A binder for this site has to cover exposed aromatic and aliphatic side chains while accommodating the aspartates and arginines beside them, which are costly to take out of water without a partner. The target is a polymerase nucleotidyl transferase domain-containing protein from Persicobacter, possibly just one domain of it.

Target sequence: MEVRDLDLSAKDLGILQSILNQYFPDAQAWAYGSRVTGKARPGSDLDVVVLVPRASPAFYEMREALVESDISVRVDLFVWGEIPGQFQEQIKEAFFILQ

Starting minibinder, 92 residues: HSEEEEEREERQVRLLLRAARLYARGRVDEALRVVKDMVRKFRLSRAFINFANVVMEIDDPEEKRVHARNLLIMLATRYPRRAREIVAAMYQ

Modelled complex:
Amino acid sequence: MEVRDLDLSAKDLGILQSILNQYFPDAQAWAYGSRVTGKARPGSDLDVVVLVPRASPAFYEMREALVESDISVRVDLFVWGEIPGQFQEQIKEAFFILQ
Amino acid sequence: HSEEEEEREERQVRLLLRAARLYARGRVDEALRVVKDMVRKFRLSRAFINFANVVMEIDDPEEKRVHARNLLIMLATRYPRRAREIVAAMYQ
């Protein structure tokens, strides 16, 4: 189910969306986890899945770009086609569309 | 970069290397348990525990091994300076 709220500052969201669009302009990406379900702590990671079938050089380059950016949260990146189906079903229960 | 942050990262990398070596030896469920313990101890994202739990329930050994590999690689990218070392350990 798509949700309308994400526990993330406007600054960090903007940085994340800009980097996602730079590296994956033609793919959807979702936020998942505690920052979507309202259970995040201030130090919680942000879980992001990119809806592509497999990792590519762009995926690893995006990881590096996030590390070098001013984003204030750690982002955990997942590749949709490289996670098991039962985990995909868990993610579908609550997600925020990043792009 | 404080010395405390470097020591904390090194402890995380050591556990991930242990998981990678267990994976390399075909001890996939043991590797996944080390991952879950690491995630709990260092308060990493619960998503990694959920992922590991799903993989532990996979019946097909080949499918289980592929998804365990994918989990370990995704975790290794959290430690960019050590990622090559961690991934290399998965194949020894």

All structures and outcomes here are computed predictions, untested by experiment.

At the start, the binder's third helix lays Phe48 on target Asp76 and Phe78, and Phe51 on a hydrophobic patch of target Phe78, Ile83, Pro84 and Phe87. The fourth helix brings His67 and Met74 to that patch and Arg78 to target Asp45 and Asp76. From a loop, binder Ser45 hydrogen-bonds to target Asp47. Every edit is made to the binder, on the running best.

Trial 1 puts glycine in place of Ala47, isoleucine in place of Asn50, glutamine in place of Ile58 and aspartate in place of Met74. Predicted affinity falls sharply. No reliable pose emerges, so the new contacts are unknown. A carboxylate where methionine lay against target Phe78 and Glu82 could be costly, as could glycine in a helix, but the effects cannot be separated.

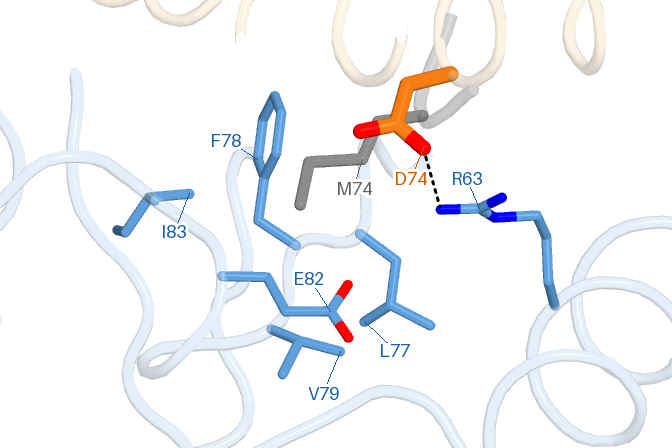
Aspartate in place of Met74 near target Phe78, Val79, Glu82 and Ile83, with the old side chain gray, the new one orange and target residues blue. These views use one predicted model apiece and draw its polar contacts as dashes; the description keeps to bonds found in a majority of the models.

Trial 2 combines arginine in place of Ser45, glutamine in place of Ile58, phenylalanine in place of Met74 and aspartate in place of Arg78. It is far inferior by the score. The binder docks differently: Arg45 lacks the serine's bond to target Asp47 and approaches the like-charged target Arg63, while Asp78 gives up both salt bridges. These polar changes may outweigh the packing of the new phenylalanine.

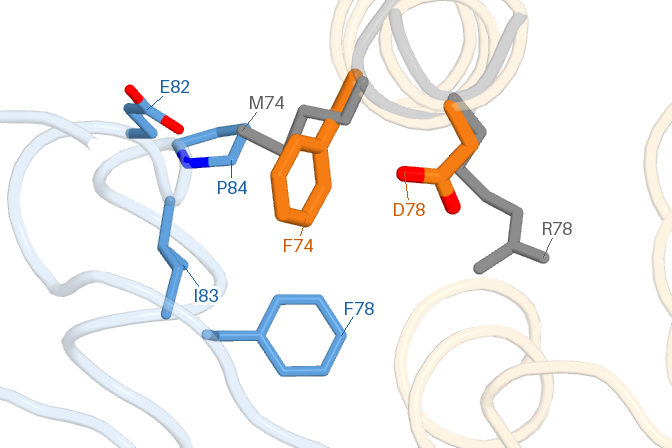
Phenylalanine in place of Met74 and aspartate in place of Arg78, with target Phe78 and Glu82, the old binder overlaid on the new pose.

With leucine in place of Phe48, lysine in place of Asn50, tyrosine in place of Phe51 and aspartate in place of Asn70, trial 3 underperforms badly in silico. The binder cannot be placed with confidence. Both rings that lay on target Phe78 are altered, and an acid replaces the amide that bonded to the backbone of target Glu82; any of these could contribute.

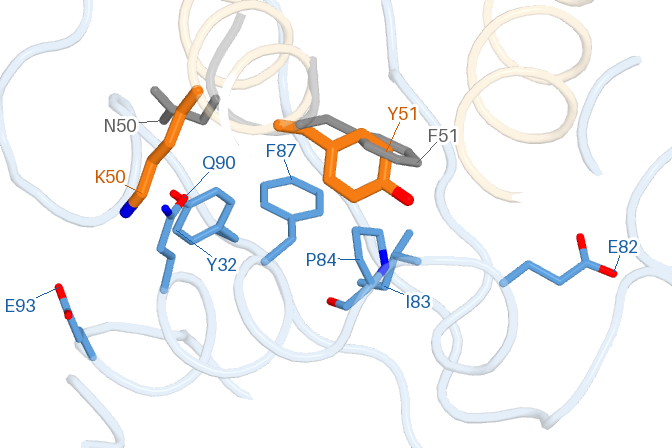
Tyrosine in place of Phe51 and lysine in place of Asn50, superposed on the earlier pose near target Pro84 and Phe87.

Trial 4 tries histidine in place of Asn50, and predicted affinity falls. The asparagine rests on target Phe87, whereas histidine only grazes that ring and target Gln90. A hydrogen bond gained between binder Thr77 and target Arg63 apparently does not compensate.

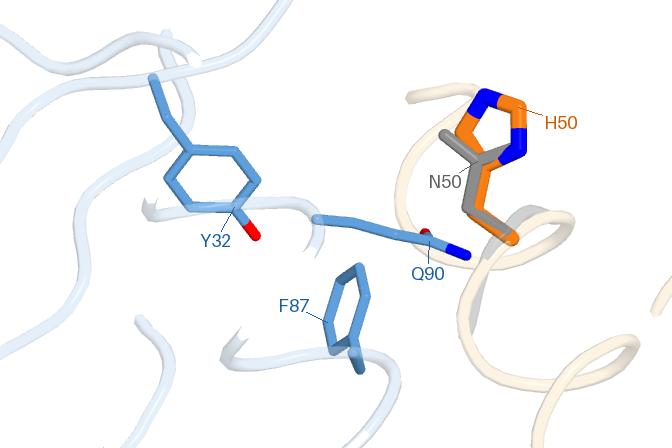
Histidine in place of Asn50, beside target Tyr32, Phe87 and Gln90.

Trial 5, asparagine in place of Met74, outperforms the starting design in silico. Methionine touches target Phe78, Val79, Glu82 and Ile83. Asparagine keeps the Phe78 contact and hydrogen-bonds to the backbone of target Leu77, suggesting that satisfying a strand's polar backbone is worth more here than broad packing. Binder Thr77 now bonds to target Arg63 through its side chain instead of its backbone, and binder Ala47 leaves target Phe78. This becomes the running best.

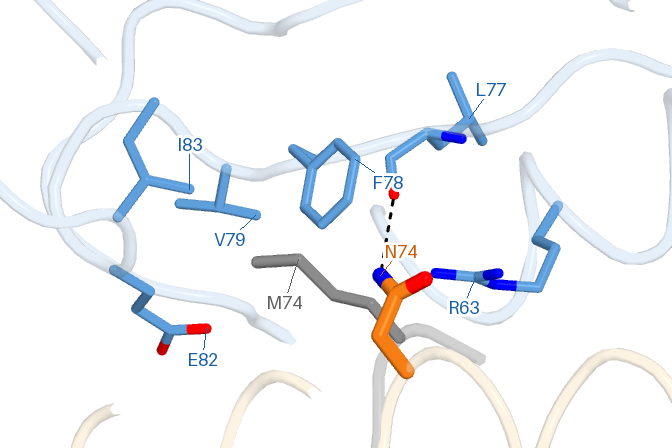
Asparagine in place of Met74, with target Arg63, Leu77, Phe78 and Glu82.

In trial 6, glutamate in place of Val55 is far inferior by the score. The valine only brushes target Pro84, and the variant has no dependable pose, so contacts explain little. Perhaps a charge is poorly tolerated beside the hydrophobic patch, or disturbs the binder's own packing.

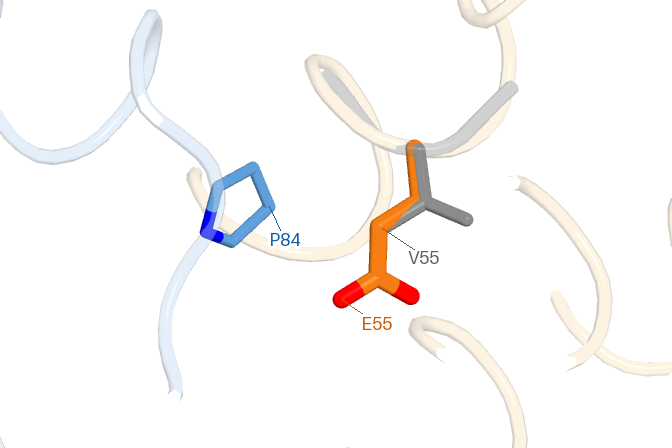
Glutamate in place of Val55, superposed on the earlier pose beside target Pro84.

Isoleucine in place of Leu44, in trial 7, underperforms in silico. Either loop residue makes only glancing contact with target Asp45, but binder Thr77 loses its hydrogen bond to target Arg63. Branching nearer the backbone may shift the loop, though the local contacts offer no explanation.

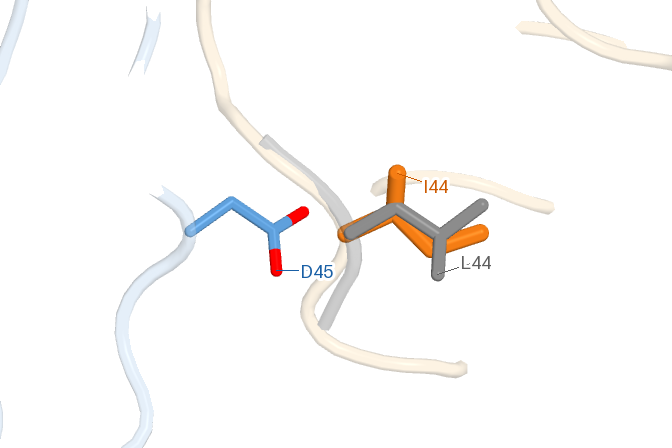
Isoleucine in place of Leu44, next to target Asp45.

Trial 8 puts asparagine in place of Phe51, and predicted affinity falls. The ring spans target Phe78, Ile83, Pro84 and Phe87, while the small amide reaches only Phe87. Binder Val55 settles against target Pro84, but the patch seems to need a larger nonpolar cover.

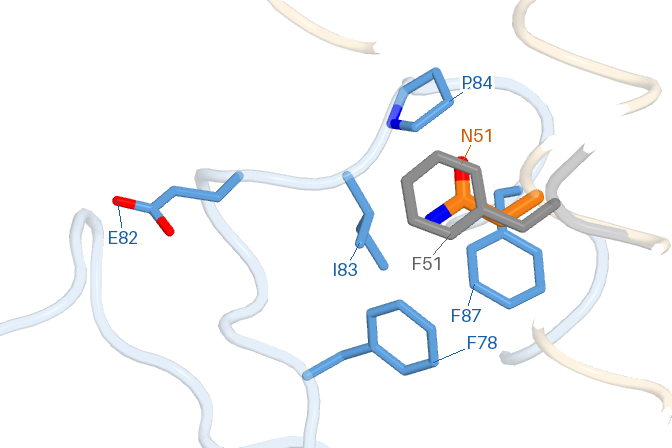
Asparagine in place of Phe51, facing target Phe78, Ile83, Pro84 and Phe87.

With glutamate in place of Ser45, trial 9 underperforms by a wide margin in silico. In the running best, the serine hydrogen-bonds to target Asp47 and, through backbone, to target Asp45. Glutamate lies instead against target Arg74 and Asp76, and the binder shifts, gaining backbone bonds to that arginine but losing packing on target Tyr32 and Phe87. A longer, acidic side chain probably cannot fit among the aspartates.

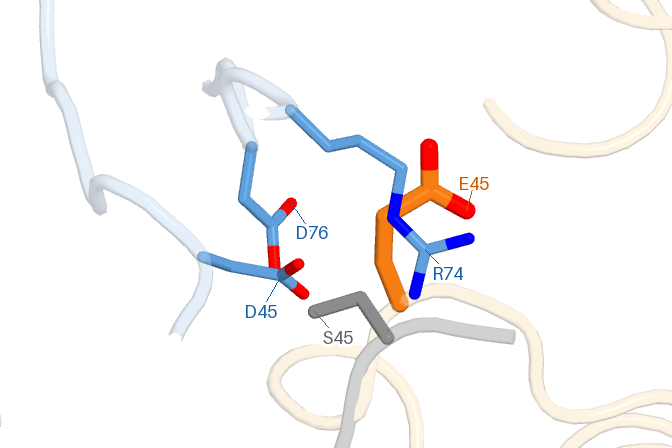
Glutamate in place of Ser45, with target Asp45, Arg74 and Asp76, the old binder overlaid on the new pose.

Trial 10 brings tyrosine in place of Phe48, proline in place of Phe51, threonine in place of Asn74 and glutamine in place of Arg78. Predicted affinity falls steeply, and no trustworthy pose remains. Proline removes a central ring and may distort the helix, and glutamine cannot form the arginine's salt bridges, but no single edit can be blamed.

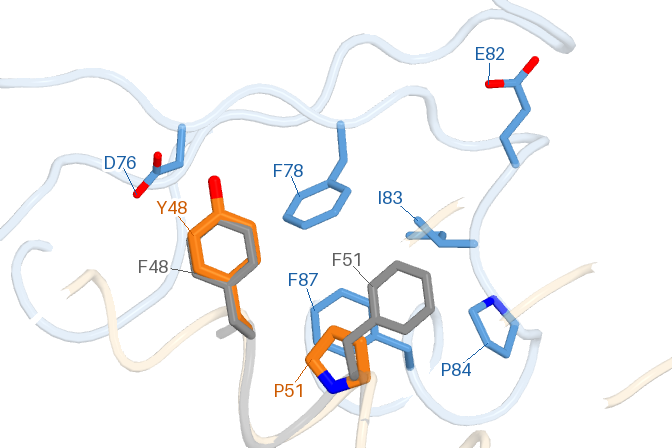
Proline in place of Phe51 and tyrosine in place of Phe48, superposed on the earlier pose near target Asp76, Phe78 and Phe87.

Valine in place of Ser45 makes trial 11 far inferior by the score. The pose is too uncertain to read. Valine is compact and uncharged but has no hydroxyl for target Asp47, so charge repulsion is unlikely to be the only hazard at this position.

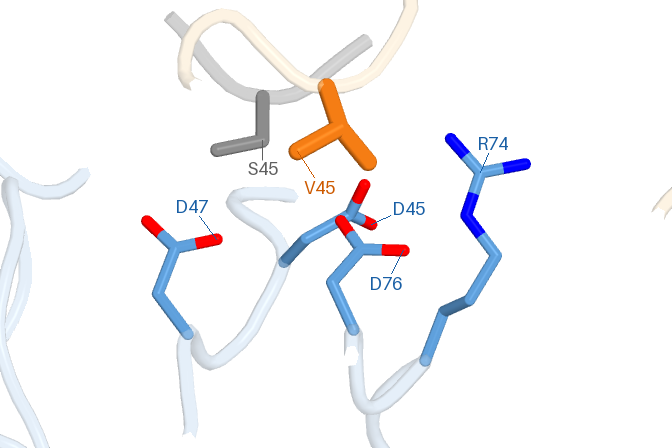
Valine in place of Ser45, with target Asp45, Asp47, Arg74 and Asp76.

Trial 12 tests aspartate in place of Arg78 alone, and it underperforms heavily in silico. Arginine forms salt bridges with target Asp45 and Asp76, despite lying near target Arg74. Aspartate touches Arg74 and makes a backbone hydrogen bond to it, but loses both bridges and faces the like charge of Asp76. The target's acids appear to set the charge preference here.

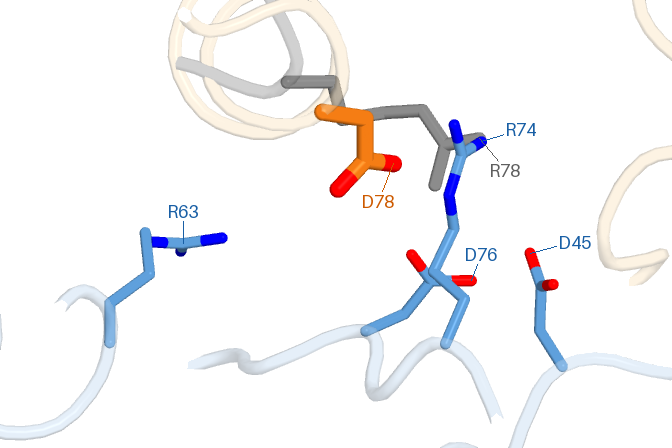
Aspartate in place of Arg78, among target Asp45, Arg63, Arg74 and Asp76.

In trial 13, with methionine in place of Ser45, predicted affinity falls a long way. Methionine lies along target Arg74, Val75 and Asp76, without the serine's hydrogen bonds, and packing on target Tyr32 and Phe87 is again lost. Acidic, branched and flexible nonpolar replacements have all fared poorly, which points to serine's small size and hydroxyl.

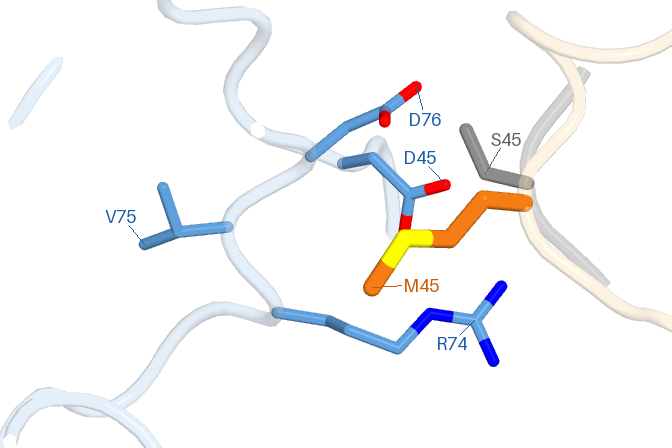
Methionine in place of Ser45, with target Arg74, Val75 and Asp76, the old binder overlaid on the new pose.

Trial 14, glutamine in place of Phe48, is inferior by the score. The amide hydrogen-bonds to target Asp76 but gives up the ring's packing there and on target Phe78. Binder Asn50 also leaves target Phe87, and binder Thr77 loses its bond to target Arg63. Aromatic contact seems the more valuable at this spot.

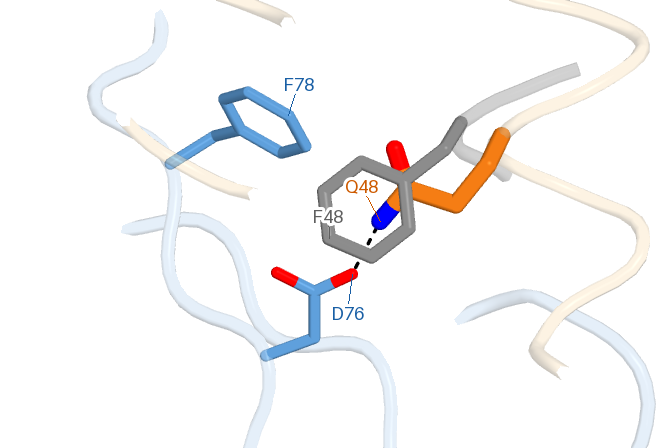
Glutamine in place of Phe48, beside target Asp76 and Phe78.

Trial 15 carries tyrosine in place of Leu44, valine in place of Ala47, aspartate in place of Phe51 and leucine in place of His67. It underperforms severely in silico, with no convincing pose. Setting a carboxylate where a ring covered the hydrophobic patch is a plausible cause, though the other edits may share in it.

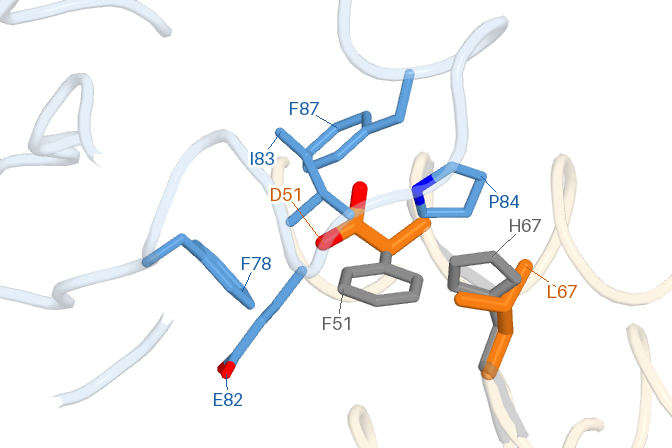
Aspartate in place of Phe51 and leucine in place of His67, superposed on the earlier pose near target Phe78, Ile83 and Pro84.

Trial 16 carries serine in place of Ala47, tryptophan in place of Phe51, alanine in place of Val54 and tyrosine in place of His67. Predicted affinity rises. Where Ala47 simply touched target Tyr32, serine hydrogen-bonds to it and to target Asp47, and meets target Phe78. Tryptophan covers the same patch as phenylalanine with a larger ring system, while the new alanine loses target Phe87, perhaps making room. The tyrosine extends to target Glu82. All four edits pass into the running best, their separate shares unresolved by this trial.

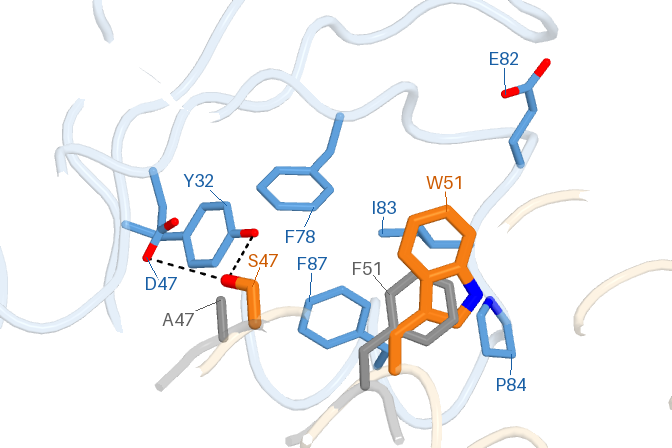
Tryptophan in place of Phe51 and serine in place of Ala47, with target Tyr32, Asp47, Phe78 and Phe87.

Trial 17 puts histidine back in place of Tyr67 and is inferior by the score. Both rings lie on target Ile83 and Pro84, but only tyrosine reaches target Glu82. The reversal shows that tyrosine contributes in this background, probably through that added reach, and it stays.

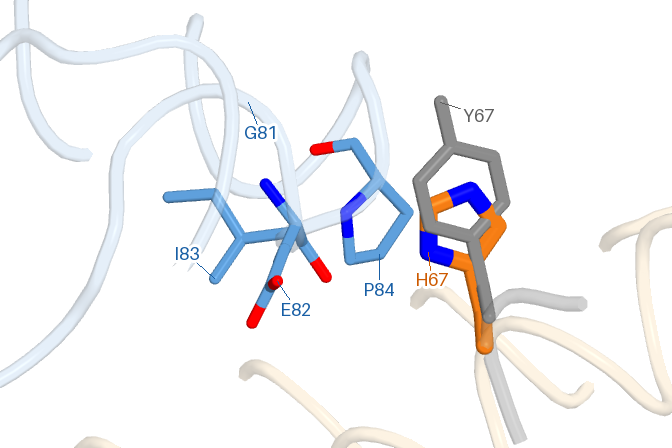
Histidine in place of Tyr67, alongside target Gly81, Glu82, Ile83 and Pro84.

Trial 18 puts tyrosine in place of Phe48 and is superior by the score, so the edit is kept. Either ring rests on target Phe78, and the hydroxyl shows no hydrogen bond to the target, so local contacts do not explain the gain. Binder Ala54 now meets target Phe87 and binder Glu57 meets target Gln86, suggesting that the helix seats a little differently. The same edit was in trial 10, where its companions probably masked any benefit.

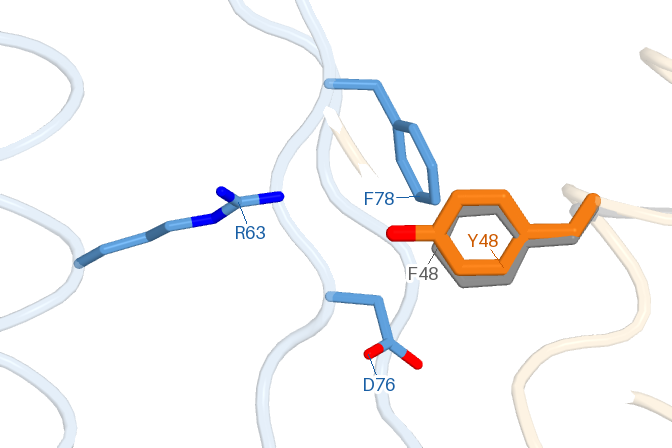
Tyrosine in place of Phe48, near target Arg63, Asp76 and Phe78.

The resulting design is the best overall and far superior to the start by the score. It has a confidently predicted interface and carries Ser47, Tyr48, Trp51, Ala54, Tyr67 and Asn74.

Final sequence: HSEEEEEREERQVRLLLRAARLYARGRVDEALRVVKDMVRKFRLSRSYINWANAVMEIDDPEEKRVYARNLLINLATRYPRRAREIVAAMYQ

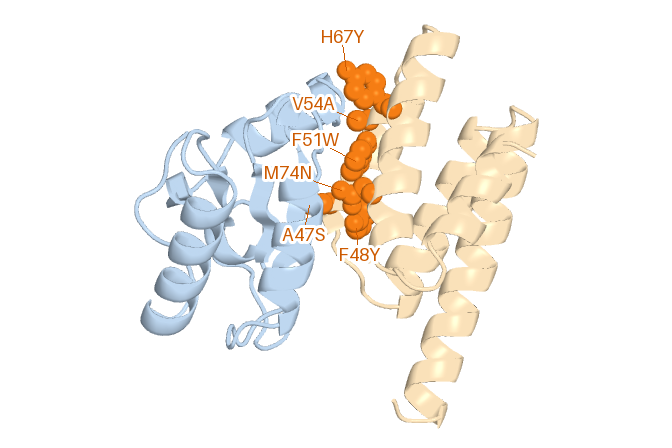
The whole final complex, with the target pale blue, the binder pale orange and side chains that differ from the start as orange spheres.

The predictions favor a binder with an aromatic centre and a closely matched polar rim. The centre has tyrosine at binder position 48 against target Phe78, a large aromatic at 51 across target Phe78, Ile83, Pro84 and Phe87, and tyrosine at 67 along target Glu82 to Pro84. On the rim, they favor serine at binder position 45 for target Asp47, asparagine at 74 for the backbone of target Leu77, and arginine at 78 for target Asp76. Binder Ser47 and Ala54 fit this arrangement, though neither is tested alone.

In the binder, the predictions argue against larger side chains at 45, acids at 55 or 78, and amides replacing the rings at 48 or 51, and they also disfavor histidine at 50 and isoleucine at 44.